Designing a minibinder against a bacterial PilZ domain-containing protein

Target sequence: MPKPKRIPPYPNSIGKSGSLTTIDGDYGFTIADKIVRPQTGMPEKLLCLQRIEFEDGKKELRLAYFIIGKKPKRRGKWVWGQYCTFIPPKDFKALVLEAQKRRWI

Starting binder sequence: DTTSDLRFLLEMMKQLAAEAKKDASESVEQQMNQLIQMMLQVLRRGKLSEKNVKLFDQMMDYFEKFEEAIQAARRAQ

Predicted structure:
Amino acid sequence: MPKPKRIPPYPNSIGKSGSLTTIDGDYGFTIADKIVRPQTGMPEKLLCLQRIEFEDGKKELRLAYFIIGKKPKRRGKWVWGQYCTFIPPKDFKALVLEAQKRRWI
Amino acid sequence: DTTSDLRFLLEMMKQLAAEAKKDASESVEQQMNQLIQMMLQVLRRGKLSEKNVKLFDQMMDYFEKFEEAIQAARRAQ
């Protein structure tokens, strides 16, 4: 498998906050931890399984990704993508198994 | 419960893997992605017990069969 020429340092979102909009309003959360894996055959796409901690102390998992931007404004920078279409099964299994090793599940 | 939810998802993944062999449409791919997201939500709610590990392995087998069917269809285009 050919190695990527230039892959910038992986982004680190641990400790950052966000919110989810629900029927009952916005729920605040923080990103407490993560598992990252470059996608098989596409090293410019970084798969990211995040451990989310809500304000009430509940913890959940969120599957997302970063991809290196190609447009001039974002070229060479990791761009956040929350919804990962067509994740390779091997990569998904590896993320879940690592989460199991860490006792997230 | 978690086991019942995983069995339901397994059956749906079986059906989508079979459908992909007949019609590898964008709609079928999107449906599989939805099932994968649902699986993650079910797994986050409960621990992956020994019983549920077997169901997870079966689901991953069908996900792999689905991926192979999609790749075969793309090679034929």
């Amino acid at each position: 498998m050919p190695k990527p020429k230039r892959i910038p340092p992986y982004p680190n979102s641990i400790g950052k906050s966000g919110s989810l909009t629900t029927i009952d309003g916005d729920y605040g959360f923080t990103i407490a931890d993560k598992i990252v894996r470059p996608q098989t055959g596409m090293p410019e796409k970084l798969l990211c399984l995040q451990r989310i901690e809500f304000e009430d102390g509940k913890k959940e998992l969120r599957l997302a990704y970063f991809i290196i931007g190609k447009k001039p404004k974002r070229r060479g920078k990791w761009v956040w993508g929350q919804y990962c279409t067509f994740i390779p099964p091997k990569d998904f299994k590896a993320l879940v198994l690592e989460a199991q090793k860490r006792r997230w599940i | 419960d978690t086991t019942s939810d995983l069995r339901f998802l397994l059956e749906m993944m079986k059906q989508l893997a079979a459908e992909a062999k007949k019609d590898a449409s964008e709609s079928v791919e999107q449906q599989m992605n939805q099932l994968i997201q649902m699986m993650l939500q079910v797994l986050r709610r409960g621990k992956l017990s020994e019983k549920n590990v077997k169901l997870f392995d079966q689901m991953m087998d069908y996900f792999e069969k689905f991926e192979e069917a999609i790749q075969a269809a793309r090679r034929a285009q």

All structures and effects on binding described here are computed predictions, not experimental measurements.

Trial 1. Once the binder's Phe63 is changed to His, the predicted interaction with the target is severely undermined. Phe63, in the third helix, lies against the target's Ile87, Pro89 and Phe92, and the variant has no reliable bound arrangement. In this setting the smaller, more polar ring seems a poor substitute on that nonpolar patch. The starting design remains the template, the best design so far.

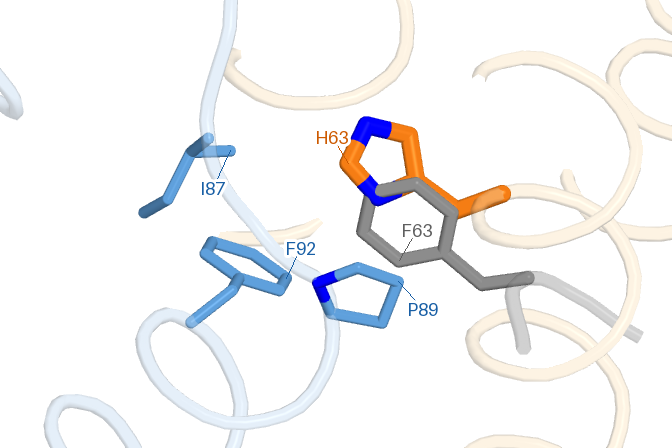
Phe63 to His beside the target's Ile87, Pro89 and Phe92, with the old side chain in gray, the new one in orange and target residues in blue. Dashes in these pictures mark polar contacts in a single prediction; only those that persist from model to model count as bonds in the text.

Trial 2. The variant with Phe56 to Tyr, Glu64 to Asn and Glu67 to Lys shows far poorer predicted binding. In the template, Phe56 rests on the target's Lys93 and Val96, while both glutamates touch its Pro89. The variant cannot be placed with confidence, and the added hydroxyl and changes in charge cannot be judged separately. None is kept.

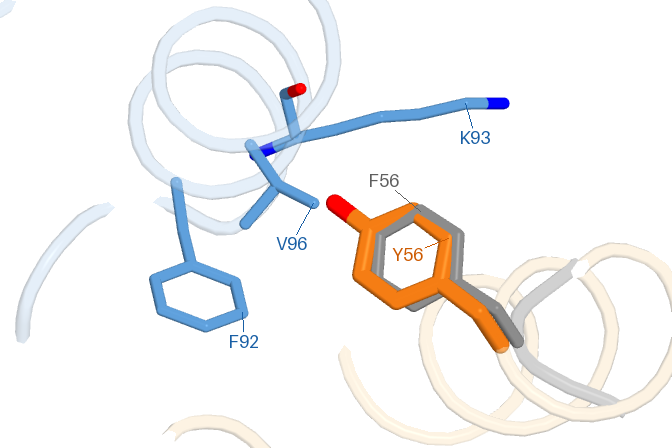
Phe56 to Tyr, overlaid on the template's pose, near the target's Phe92, Lys93 and Val96.

Trial 3. When introduced into this binder, Glu64 to Leu greatly impairs modelled binding. Leucine might seem a natural partner for the target's Pro89, which Glu64 touches, yet no dependable complex emerges. The contacts do not explain the loss, and the template stands.

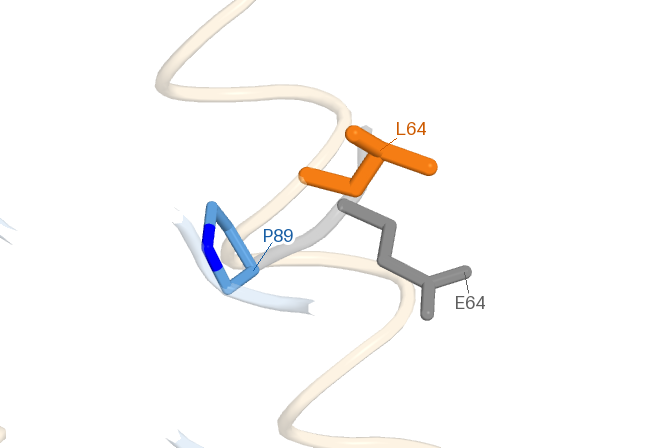
Glu64 to Leu next to the target's Pro89.

Trial 4. Once Glu29 to Leu, Leu48 to Lys and Met60 to Phe are made, the computed interaction is much weaker. The original residues meet the target at Phe86, at Gln100, and across Pro89, Phe92 and Lys93, respectively. A rigid ring may fit less easily than flexible Met60, but with no settled pose and the replacements made together, that is conjecture. The set is dropped.

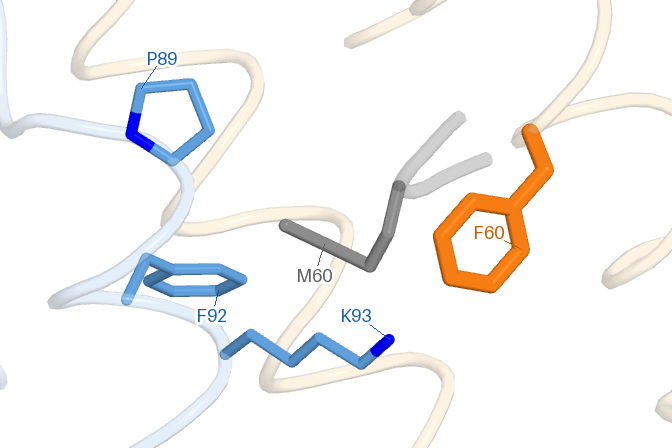
Met60 to Phe, superimposed on the template's pose, with the target's Pro89, Phe92 and Lys93.

Trial 5. The variant combining Gln41 to Glu, Leu48 to Gln and Met60 to Ile is predicted to bind far more poorly. Gln41 only grazes the target's Leu61, so the more substantial contacts at stake are those of Leu48 and Met60. Again a polar residue at 48 accompanies a less flexible one at 60, and again the binder's placement is uncertain. The template is unchanged.

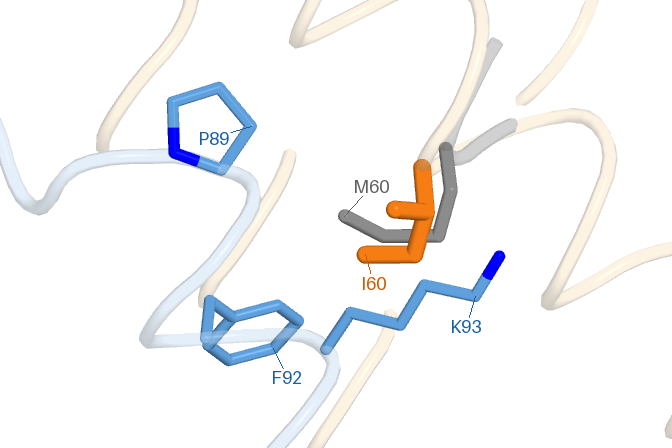
Met60 to Ile, laid over the template's pose, among the target's Pro89, Phe92 and Lys93.

Trial 6. Introduced together, Gln34 to Asn, Leu48 to Phe, Phe63 to Ile and Glu64 to Tyr sharply impair predicted binding. Gln34 has no lasting target contact, whereas the others touch the target's Gln100 or the patch around its Pro89. Losing the ring at 63 could matter, but no credible complex is available to show it. All are discarded.

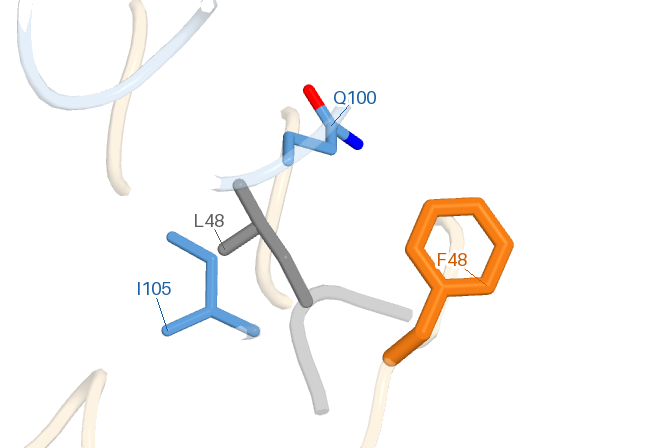
Leu48 to Phe, overlaid on the template's pose, near the target's Gln100 and Ile105.

Trial 7. Once Asn33 to Gly, Leu40 to Val and Glu67 to His are made, the predicted interaction is strengthened. In the second helix, Gly33 gives up the asparagine's hydrogen bond to the target's Tyr83. Leu40 lay against the target's Leu49, Leu61 and Leu63, while the shorter Val40 meets Leu61 and Phe92. His67 extends the glutamate's contact with Pro89 to Phe86 and Pro88, and the binder's Ile70 also reaches Phe86. Broader coverage of this ring-rich target loop may explain the gain, though no replacement is isolated. This variant becomes the template.

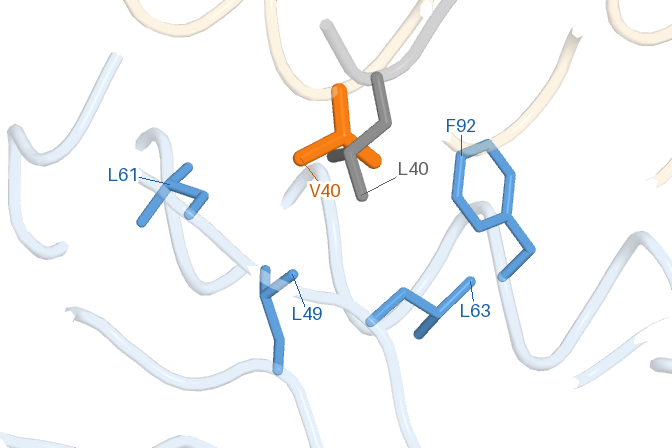
Leu40 to Val with the target's Leu49, Leu61, Leu63 and Phe92.

Trial 8. The Gln41 to Asn variant shows better predicted binding. Glutamine merely brushes the target's Glu60 and Leu61, whereas asparagine sits against Leu61 and forms a hydrogen bond with its backbone. The shorter side chain probably holds its amide at a better distance from this target strand. Asn41 is carried forward.

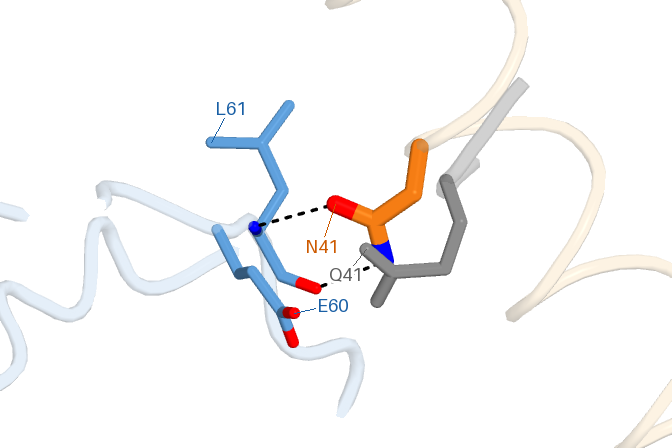
Gln41 to Asn beside the target's Glu60 and Leu61.

Trial 9. When introduced as a group, Ile36 to Tyr, Lys47 to Gly, Leu48 to Met and Gln71 to Met improve modelled binding. Tyr36 keeps the isoleucine's contacts with the target's Leu63 and Phe92 and adds Ile87. Met71, like the glutamine, touches the target's Phe86, but with a less polar side chain. In the binder's loop, Gly47 skims the target's Ile105, while Met48 retains Gln100 and loses Ile105. The binder's Arg44 also loses contact with Lys59. Fuller nonpolar packing plausibly outweighs these losses, although the credit cannot be divided. The whole group enters the template.

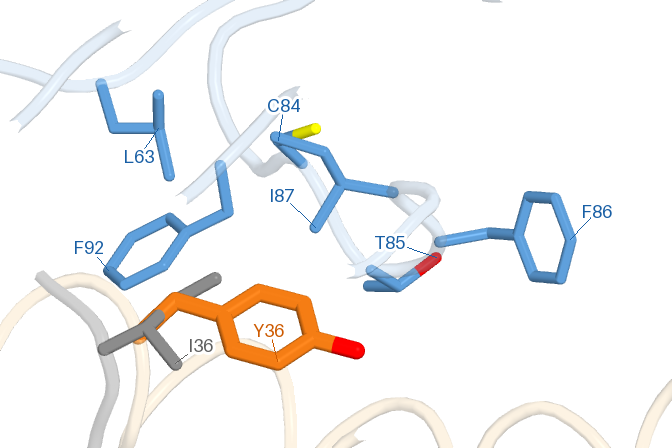
Ile36 to Tyr among the target's Leu63, Ile87, Phe92 and neighboring loop residues.

Trial 10. Once Phe63 to His is made in this template, the predicted interaction is roughly preserved. Histidine stays against the target's Pro89 and Phe92 and trades packing with Ile87 for a hydrogen bond to its backbone, while the binder's Met60 slips off Pro89. The exchanges appear to balance. The contrast with trial 1 suggests that the intervening replacements support the interface enough to tolerate a polar ring. The template keeps Phe63.

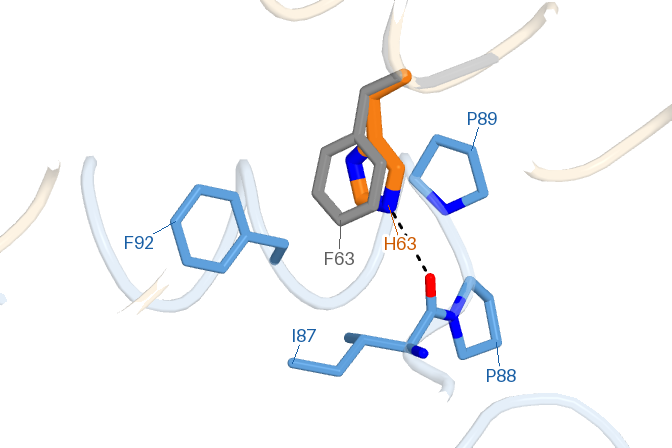
Phe63 to His with the target's Ile87, Pro88, Pro89 and Phe92.

Trial 11. The Arg74 to Ile variant shows poorer computed binding. Arginine's long side chain reaches the target's Phe86, and isoleucine makes no lasting contact. Elsewhere the binder's Glu29 meets Phe86, Val40 meets Leu49, and Tyr36 bonds to the backbone of Ile87, but Phe63 loses Phe92. Reach seems to matter more than hydrophobicity at 74, and the arginine stays.

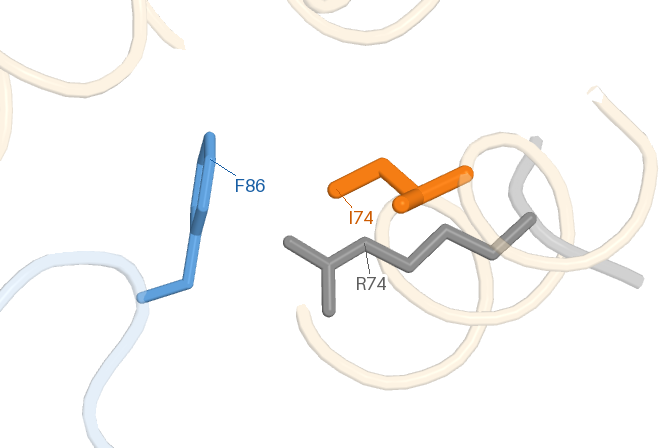
Arg74 to Ile near the target's Phe86.

Trial 12. Introduced together, Asn41 to Asp, Phe56 to Glu and Phe63 to Tyr severely impair predicted binding. Asn41 touches the target's Leu61 only lightly in this template, but both phenylalanines cover largely nonpolar surface. A charge beside the target's Val96 or a hydroxyl near its Ile87 could be costly, though no trustworthy pose distinguishes these possibilities. The template is retained.

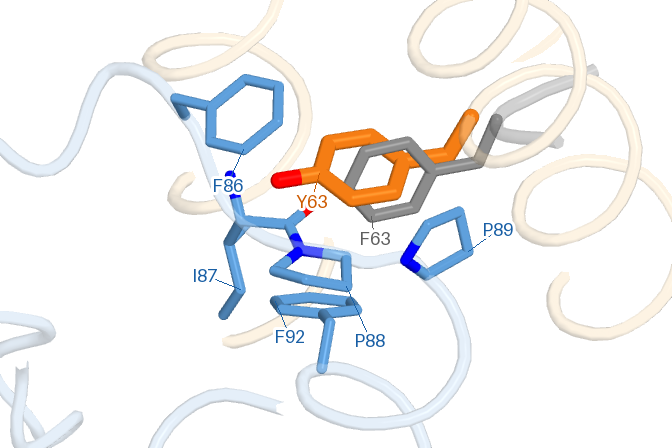
Phe63 to Tyr, superimposed on the template's pose, by the target's Phe86, Ile87, Pro89 and Phe92.

Trial 13. Once Leu43 to Arg, Arg44 to Asn and Phe63 to His are made, the modelled interaction is badly undermined, with no well-defined complex. In the template, Leu43 contacts the target's Ile105. Arg44 lies along the target's Glu60 and Leu61, forming a salt bridge with Glu60 and a hydrogen bond to the backbone of Lys59. Since His63 alone is tolerated, suspicion falls on the new charge at 43, the shortened side chain at 44, or both. Nothing is carried forward.

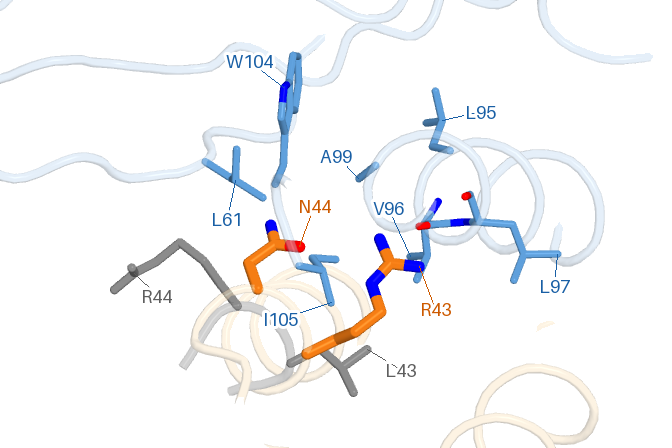
Arg44 to Asn and Leu43 to Arg, laid over the template's pose, near the target's Leu61, Val96, Trp104 and Ile105.

Trial 14. The variant with Gln30 to Glu, Tyr36 to Ser, Phe56 to Leu and Phe63 to Gln shows far poorer predicted binding and no secure placement. Gln30 hardly reaches the target's Thr85, but the aromatic residues cover its Leu63, Ile87, Pro89, Phe92, Lys93 and Val96 between them. Removing those rings together probably strips away too much packing. The template stands.

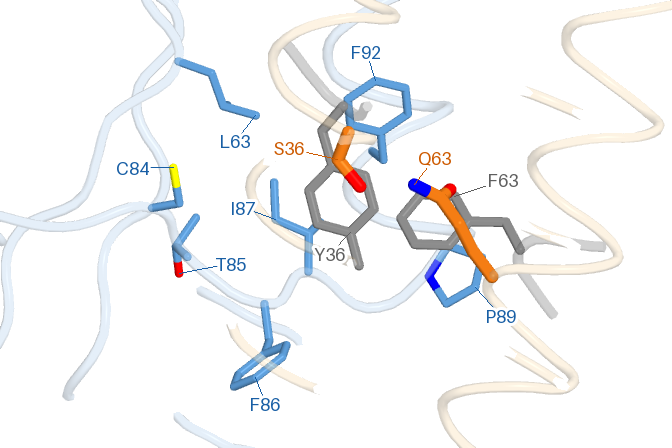
Tyr36 to Ser and Phe63 to Gln around the target's Leu63, Ile87, Pro89 and Phe92.

Trial 15. When introduced jointly, Leu43 to Phe, Met60 to Glu and Phe63 to Val greatly impair expected binding. Leu43 adjoins the target's Ile105, and Met60 and Phe63 share its Pro89 and Phe92. A carboxylate and a small branched side chain would likely cover that patch poorly, but the variant's pose is too uncertain to confirm this. It is set aside.

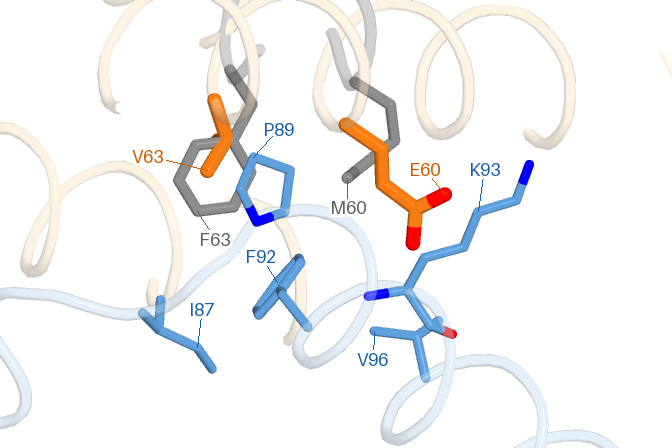
Met60 to Glu and Phe63 to Val, overlaid on the template's pose, near the target's Ile87, Pro89 and Phe92.

Trial 16. Once Met48 is changed to His, the predicted interaction is weakened. Histidine keeps the contact with the target's Gln100, adds Ile105 and forms a hydrogen bond to the Ile105 backbone. The binder's Val40 and Leu43 also gain contacts, with Leu49 and Val96 respectively. These additions do not explain the decline, and Met48 stays.

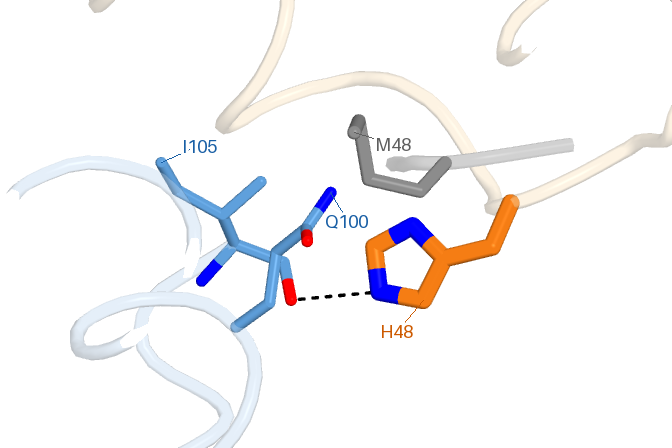
Met48 to His beside the target's Gln100 and Ile105.

Trial 17. The variant with Phe63 to His, Glu64 to Tyr and Ile70 to Val shows better predicted binding. His63 now bonds to the backbone of the target's Ile87 while keeping the phenylalanine's contacts with Ile87, Pro89 and Phe92. Tyr64 offers Pro89 an aromatic ring in place of glutamate, and Val70 still touches Phe86. The binder's Val40 gains Leu49, and Asn41 recovers its packing and backbone bond with Leu61, though Arg44 loses its salt bridge. His63 alone was about neutral, so the gain presumably needs one or both of its companions. This variant becomes the template.

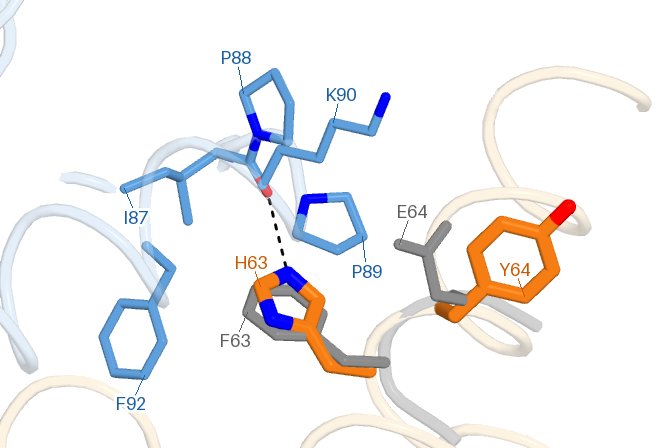
Phe63 to His and Glu64 to Tyr with the target's Ile87, Pro89, Phe92 and neighboring residues.

Trial 18. Introduced together, Tyr36 to Phe, His67 to Trp and Arg74 to Phe severely impair modelled binding. Tyr36 lies against the target's Ile87 and Phe92, His67 spans its Phe86, Pro88 and Pro89, and Arg74 touches Phe86. Bulkier rings might crowd that loop, but without a reliable pose the cause is unresolved. The template is kept.

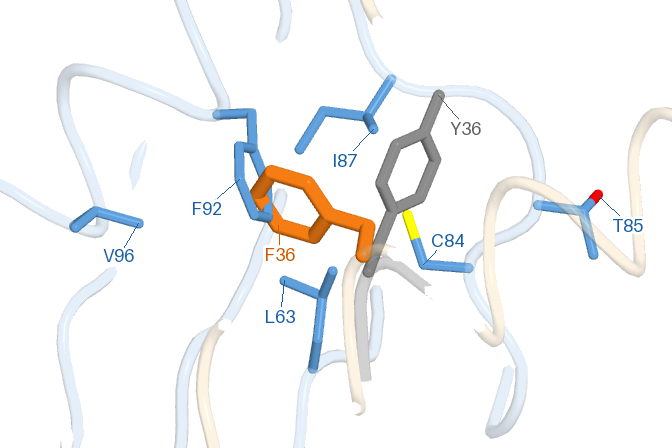
Tyr36 to Phe, superimposed on the template's pose, near the target's Leu63, Ile87, Phe92 and Val96.

The best design overall comes from trial 17. It has a confidently modelled interface and is predicted to bind far better than the starting design.

Final binder sequence: DTTSDLRFLLEMMKQLAAEAKKDASESVEQQMGQLYQMMVNVLRRGGMSEKNVKLFDQMMDYHYKFHEAVMAARRAQ

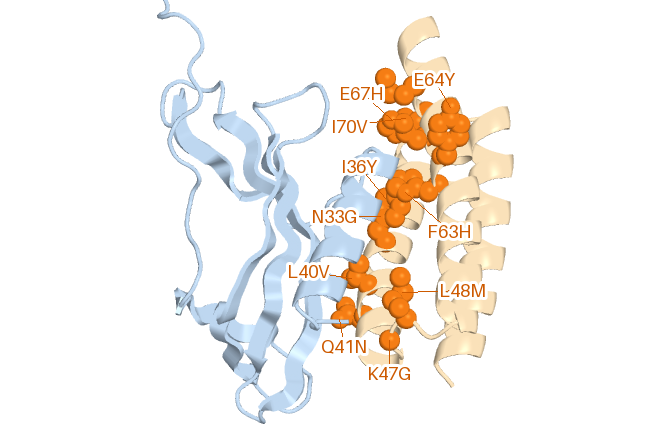
The final complex, with the target in pale blue, the binder in pale orange and side chains that differ from the start as orange spheres.

The predictions favor broad, mostly nonpolar coverage of the target's Phe92 and its loop from Phe86 to Pro89. The binder surrounds Phe92 with aromatic Tyr36, small Val40, flexible Met39 and Met60, and the ring of His63. Position 63 takes phenylalanine or, in a supportive setting, a histidine that bonds to the target backbone. Tyr64 and His67 present rings to Pro89, while His67, Val70, Met71 and the long Arg74 meet Phe86.

Along the target strand from Lys59 to Leu63, the predictions favor binder side chains that hydrogen-bond to the backbone: Gln37, Asn41 and Arg44. Toward the target's C-terminal end they favor nonpolar binder residues, with Phe56 against Lys93 and Val96, Met48 against Gln100, and Leu43 against Ile105.

On their own, isoleucine at binder position 74 and histidine at 48 lower predicted binding, as do leucine at 64 and histidine at 63 in the starting design. Removing the rings at 36, 56 and 63, placing charges at 43, 56 or 60, and putting bulky rings at 67 and 74 also look best avoided, though these were tried only in combinations.